# Substitutions in a nanobody designed against Zymomonas mobilis glucokinase

The target is glucokinase from Zymomonas mobilis (UniProt P21908).

Target sequence: MEIVAIDIGGTHARFSIAEVSNGRVLSLGEETTFKTAEHASLQLAWERFGEKLGRPLPRAAAIAWAGPVHGEVLKLTNNPWVLRPATLNEKLDIDTHVLINDFGAVAHAVAHMDSSYLDHICGPDEALPSDGVITILGPGTGLGVAHLLRTEGRYFVIETEGGHIDFAPLDRLEDKILARLRERFRRVSIERIISGPGLGNIYEALAAIEGVPFSLLDDIKLWQMALEGKDNLAEAALDRFCLSLGAIAGDLALAQGATSVVIGGGVGLRIASHLPESGFRQRFVSKGRFERVMSKIPVKLITYPQPGLLGAAAAYANKYSEVE

Starting nanobody (VHH), numbered sequentially along the chain: EVQLVESGGRLVRTGGSLRLSCAASGRRMAGYAMGWFRQAPGKEREVVAAISWGGGNTWHADFVKGRFTISRDNAKNTVYLQMNSLKPEDTAVYYCAAGSEYDTLSEYDSWGQGTQVTVSS

In silico complex, binder last:
Amino acid sequence: MEIVAIDIGGTHARFSIAEVSNGRVLSLGEETTFKTAEHASLQLAWERFGEKLGRPLPRAAAIAWAGPVHGEVLKLTNNPWVLRPATLNEKLDIDTHVLINDFGAVAHAVAHMDSSYLDHICGPDEALPSDGVITILGPGTGLGVAHLLRTEGRYFVIETEGGHIDFAPLDRLEDKILARLRERFRRVSIERIISGPGLGNIYEALAAIEGVPFSLLDDIKLWQMALEGKDNLAEAALDRFCLSLGAIAGDLALAQGATSVVIGGGVGLRIASHLPESGFRQRFVSKGRFERVMSKIPVKLITYPQPGLLGAAAAYANKYSEVE
Amino acid sequence: EVQLVESGGRLVRTGGSLRLSCAASGRRMAGYAMGWFRQAPGKEREVVAAISWGGGNTWHADFVKGRFTISRDNAKNTVYLQMNSLKPEDTAVYYCAAGSEYDTLSEYDSWGQGTQVTVSS
């Protein structure tokens, strides 16, 4: 059957026609992207998508939403759209829908993703195990954390707020970073470190620790400087970012009993070439007596473009496709 | 593991100049404080200069102040020692080292194999 897959963020919304059958996504059509500021509502963007295709839209929708999905009214920062799940079917003239968090959509996508879209980062260079727990984390505007249990040909997605657990320092420099960040934040979650804005937080802390002035930079310029190696302090901040990402990925894998780890998000793609030259692997495996166990866990990177659309469609297929 | 390889050591006359390089590989140098050490025959190894991970803090031993300058280029994964106004007593094997804190000698745990500097009269 055909459905409309939608991935709604703060500033952009992406639409595609998906074909789903027997718990599977068979295809995704060409993506159409709208700027959310240019359309007053989801309904208007939906109608615009139908006009572009020149056909009636399917009476089913799968929506990945970049925020909490519980409640009567859903809003996002930097997005003028207001969603009311109870009236969504009526407003879009549809029979059924799925509404999931954007990182839950990423987890659903991993379950359906061809292995060619999962690049090796460290550990054994093999396909993801067919059974077990996959720990999934993705730095972006915040830090998404999800878990995927695969067992007996089925899968289950557990959405979490694991990005809000505490930052744990692992050396004297990180003790100083934590002390600086506590002056700005009462409690320092790992998301304060491992996110797009997190690089700026580390950069400011390192500047203060070194006793040097720093330039107020927007996140885009700071990331560019760090990745291009054009500023010593920015590159040091990126090194700390990668160390902390390795440490928390390993901690989550231990806590969840994971057999594999997958890194996603736009930040994950941007740092992919840097990770092998960083301390990521060392921090991931350095879990005391469990180091040997950790060294056997493959860590992969999502390279699939737009995993949110695939994940939304997969969630719909998982909920509404008949089991045979 | 970070791997360190020094280069640039050679014979030079008193009053001359020389630049040592230390190339890091295996890991990005940006996460490390870096130091230059030297050891002359029959003497203990001594710290010459050190630089913090960001380059904002440097330290130079009194016996080289005004003559030697440590610097780093994290984009090239390299640390340098510019040596000016060389004296015969600067003759030594020079070692590059990496550690977690620039001002704590016990924190230097990765070392190069050294490069010989000889200053003739």

All structures and binding effects described here are computed predictions, not measurements.

(1) The predicted affinity of the N57F variant, set against the starting design as the first template, comes out behind. Position 57 lies in the binder's CDR2. Neither design adopts a reliable pose on the target, so contacts cannot explain the cost of exchanging a small amide for a phenyl ring. The template is unchanged.

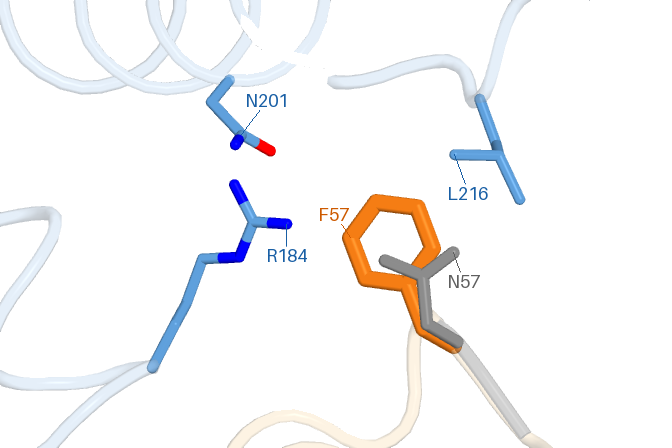
N57F near target R184, N201 and L216, with the old binder laid onto the new pose, the old side chain gray, the new one orange and target residues blue. Each close-up shows one of several predicted models, with close polar atoms joined by dashes; a bond that most other predictions lack is treated as absent in the text.

(2) Consider N57T, which is predicted to leave binding about the same. Threonine, like asparagine, is small and polar, and the binder's placement remains uncertain with either at this CDR2 position. The substitution is not kept.

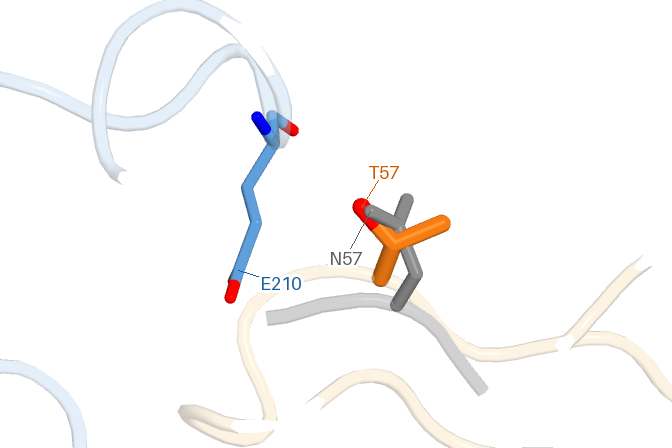
Close-up of N57T with target E210.

(3) Benchmarked against the template, the G55K variant ranks about equally for predicted binding. It adds a long, positively charged side chain to CDR2, but there is still no dependable pose from which to read contacts. The template keeps G55.

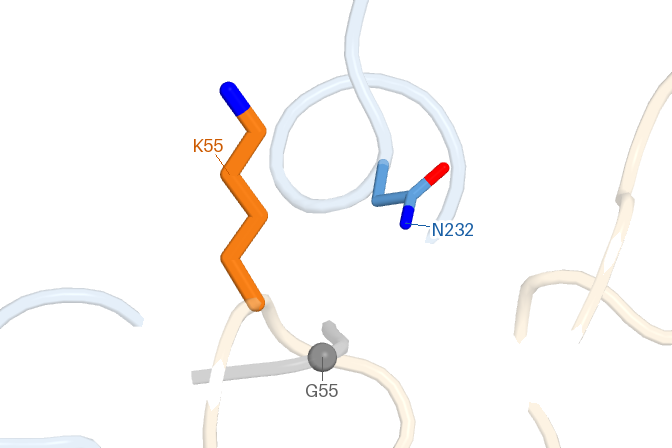
Close-up of G55K with target N232.

(4) With N57Y included, the binder is expected to outbind the template by a wide margin. A defined pose now emerges, although binder Y57 only grazes target E210. Tyrosine differs from the unfavorable phenylalanine by a hydroxyl, while threonine offers a hydroxyl without benefit, which suggests that the position favors a polar tip on a long aromatic side chain. So light a contact does not explain the size of the gain. This variant becomes the template.

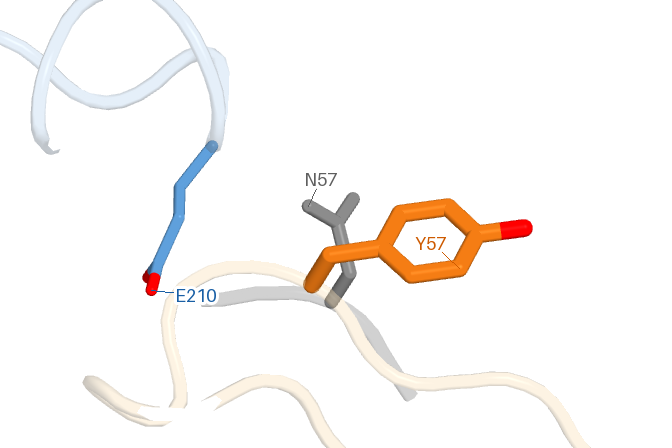
Close-up of N57Y with target E210.

(5) Versus the template, E101D is predicted to bind worse. In CDR3, binder E101 rests against target R172. The shorter aspartate keeps that contact and forms salt bridges with target R172 and K176. Elsewhere, binder W53 gains packing against target I209 and E210 and a backbone hydrogen bond to E210, while the backbone of binder A75 loses its bond to target E235. These mostly added contacts do not account for the decline, though exposed salt bridges often repay little of the cost of removing water from their charges. The template keeps E101.

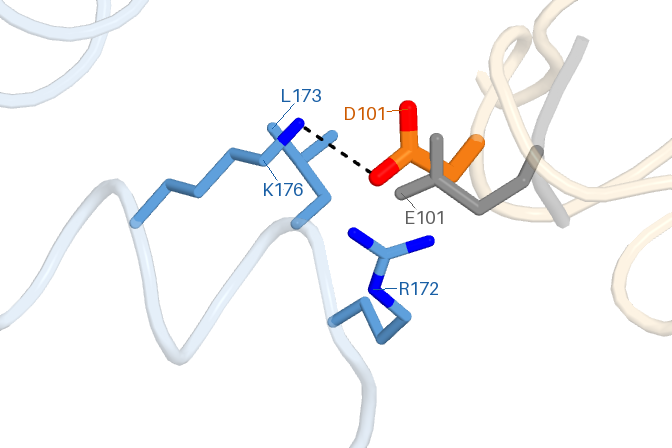
Close-up of E101D with target R172, L173 and K176.

(6) The computed affinity of the R28Q variant, set against the template, comes out far behind. In CDR1, binder R28 forms salt bridges with target E235 and E277, lies against H274 and E277, and shares a backbone-to-backbone hydrogen bond with E277. With glutamine, the binder no longer has a well-defined pose. The shorter, neutral side chain probably lacks the reach and charge that suit this acidic patch. R28 is retained.

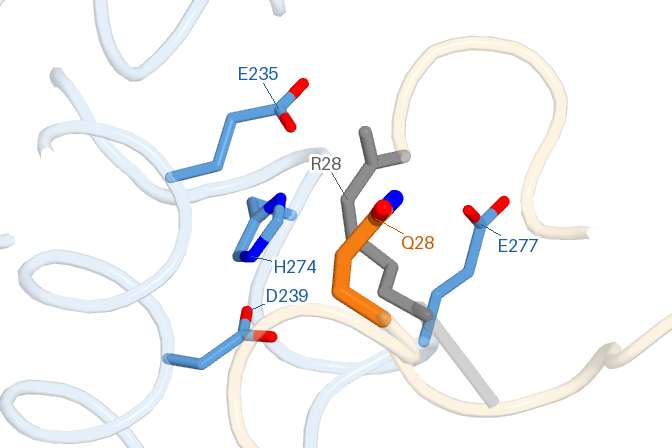
Close-up of R28Q with target E235, D239, H274 and E277.

(7) Consider G31R, which sharply worsens modelled binding. Binder G31, in CDR1, makes only glancing contact with target D239 and R240, and with arginine the placement becomes unreliable. A bulky side chain may not fit where the loop approaches this target helix, and its charge may also repel R240. The substitution is dropped.

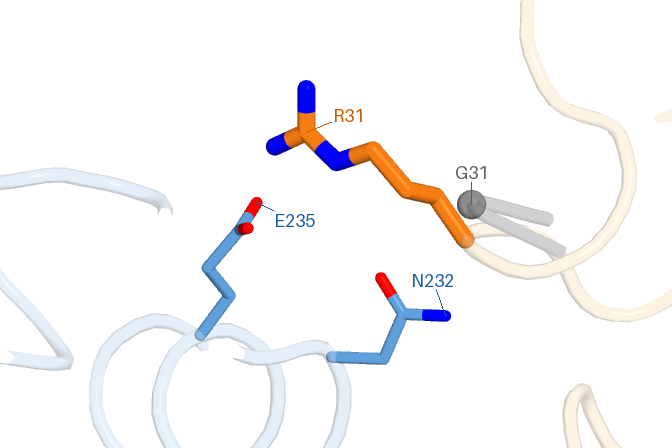
G31R near target N232 and E235, with the old binder laid onto the new pose.

(8) Benchmarked against the template, the E101Y variant ranks far higher for predicted binding. Whereas the CDR3 glutamate lies against target R172 alone, tyrosine spreads across R172, L173 and K176. The backbones of binder W53 and G55 gain hydrogen bonds to target E210, and binder T104 loses its bond to target R172. Together with E101D, this suggests that the site rewards surface coverage more than charge pairing: a ring can cover leucine and the hydrocarbon stems of arginine and lysine, which a short acid does poorly. The template now carries N57Y+E101Y.

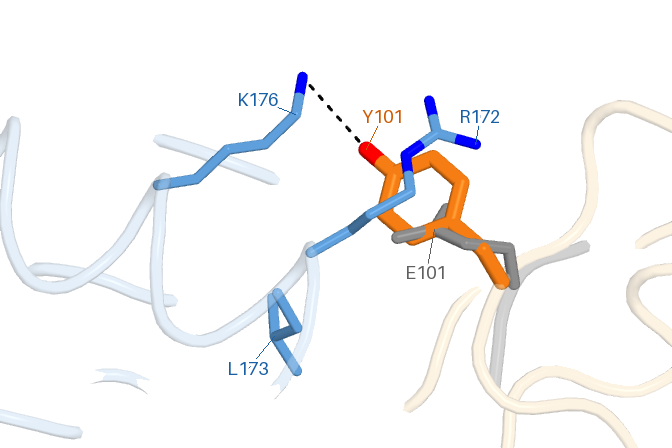
Close-up of E101Y with target R172, L173 and K176.

(9) With S110H included, the binder is expected to track the template closely. Neither serine nor histidine at this CDR3 position makes a persistent target contact. Binder R28 gains packing against target H274 and loses its salt bridges with E235 and E277, hinting that its value may extend beyond charge pairing. The substitution is not kept.

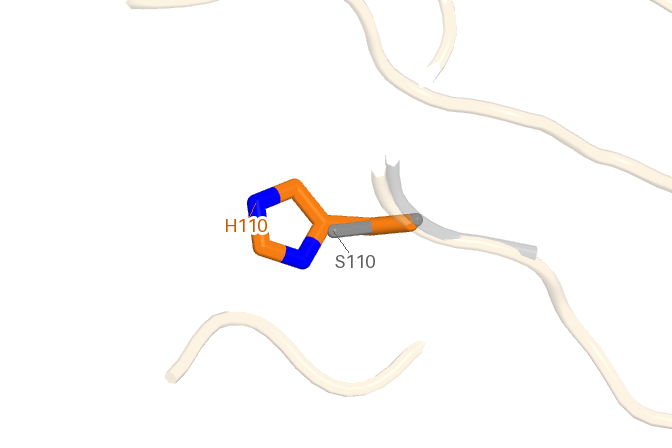
Close-up of S110H, with no target residue near enough to be drawn.

(10) Versus the template, S52N is predicted to bind much worse. Both serine and asparagine at this CDR2 position sit against target E210 and hydrogen-bond to it. However, the backbones of binder W53, G55 and G56 lose their hydrogen bonds to E210. New packing, of binder R27 against target E277 and of binder W53 against target L206 and A236, apparently does not compensate. The larger amide plausibly disturbs the fit of the loop around the glutamate. S52 is retained.

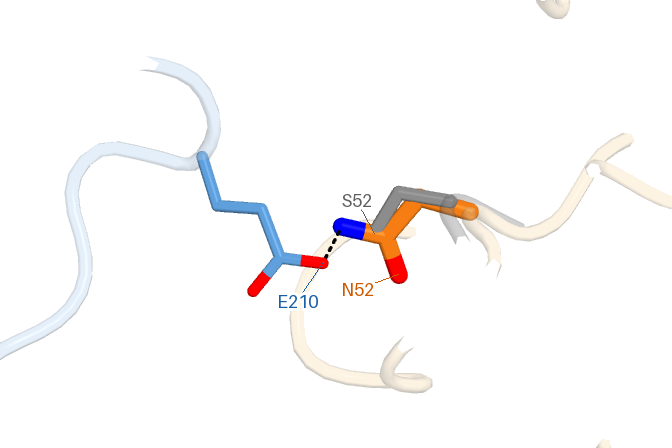
Close-up of S52N with target E210.

(11) The predicted affinity of the S110Y variant, set against the template, comes out slightly ahead. Tyrosine hydrogen-bonds to target Q282, presumably spanning a gap that serine and histidine do not. The backbone of binder G31 also gains hydrogen bonds to target D239 and R240, and binder Y32 settles against target L243. The backbones of binder W53 and G55 lose their bonds to target E210, a trade that may limit the gain and indicates that these particular bonds are dispensable. S110Y joins the template.

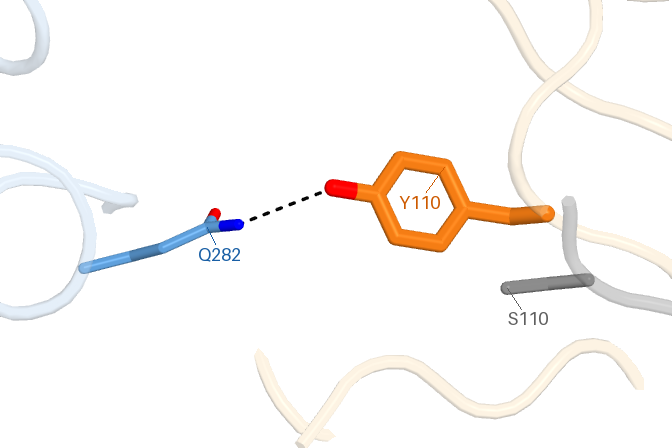
Close-up of S110Y with target Q282.

(12) Consider G31E, which greatly weakens predicted binding. The template's G31 backbone bonds to target D239 and R240, whereas the glutamate variant cannot be placed with confidence. Since both a positive and a negative side chain fare badly here, size or backbone geometry is a likelier cause than charge. The template is unchanged.

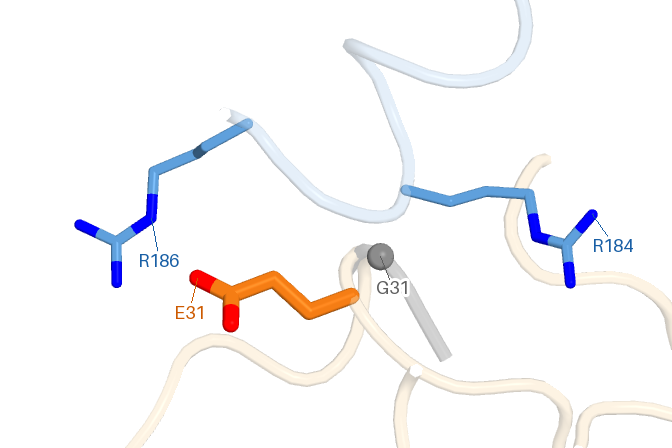
G31E near target R184 and R186, with the old binder laid onto the new pose.

(13) Benchmarked against the template, the R27G variant ranks about equally for computed binding. In CDR1, binder R27 lies along target S278 and G279 and hydrogen-bonds to Q282. Glycine merely brushes target E277, and binder Y57 also loses its packing against target E210. The arginine's contacts thus seem to add little, perhaps because ordering a flexible side chain offsets their benefit. The substitution is not carried forward.

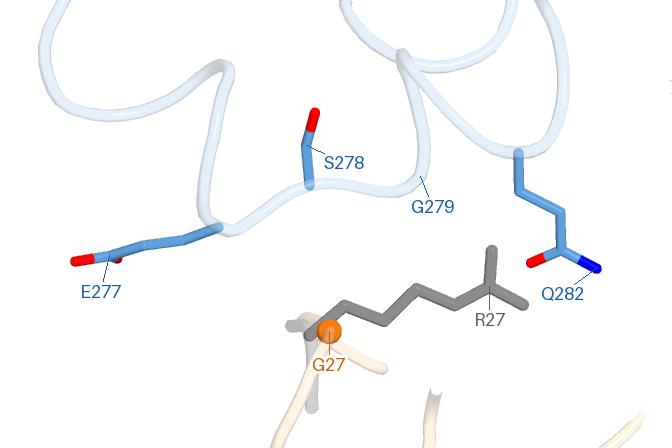
Close-up of R27G with target E277, S278, G279 and Q282.

(14) With G31I included, the binder is expected to underperform the template by a wide margin. The pose in which the G31 backbone bonds to target D239 and R240 gives way to an uncertain one. A hydrophobic side chain therefore shares the fate of the charged ones, consistent with a need for glycine's small size or conformational freedom. G31 is retained.

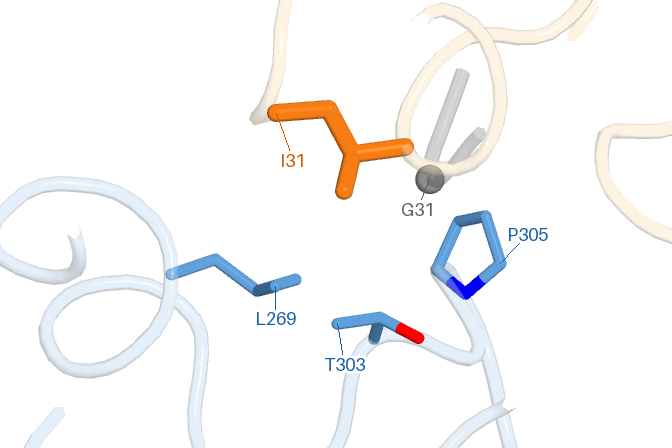
G31I near target L269, T303 and P305, with the old binder laid onto the new pose.

The best design overall is N57Y+E101Y+S110Y, which is predicted to bind far better than the starting nanobody and has a confidently modelled interface.

Final sequence: EVQLVESGGRLVRTGGSLRLSCAASGRRMAGYAMGWFRQAPGKEREVVAAISWGGGYTWHADFVKGRFTISRDNAKNTVYLQMNSLKPEDTAVYYCAAGSYYDTLSEYDYWGQGTQVTVSS

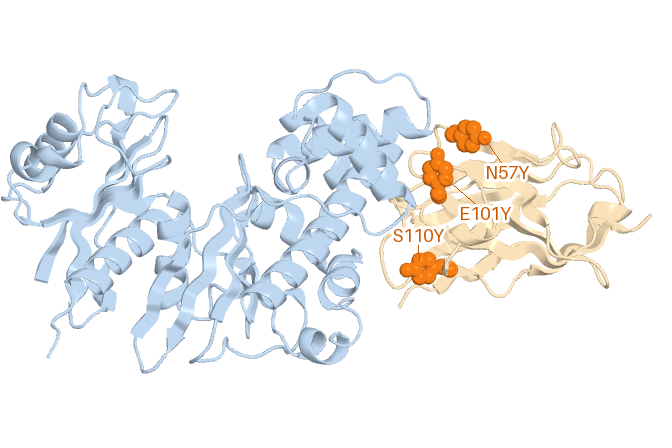
The whole final complex, with the target pale blue, the binder pale orange and the side chains of N57Y+E101Y+S110Y as orange spheres.

Against this target, the predictions favor a binder that engages a largely helical surface with all three CDRs. In CDR2, they favor tyrosine at 57 and a small serine at 52, which joins the backbones of binder G54 and G56 in hydrogen-bonding to target E210. Binder W53, not varied here, covers target L173, L206, I209 and A236. In CDR3, they favor tyrosine at 101, against target R172 and K176, and more modestly at 110, reaching target Q282. Binder D103 and E107, also untested, pair with the charge of target R172.

In CDR1, the predictions favor arginine at 28, beside target E235 and E277, and glycine at 31, beside target D239 and R240, while the side chain at 27 appears dispensable. Binder framework residues R72, N74 and A75 extend the interface around target N232 and E235. The changes to avoid are bulky side chains at 31, glutamine at 28, asparagine at 52, phenylalanine at 57 and aspartate at 101, even where the modelled structure gains salt bridges or packing.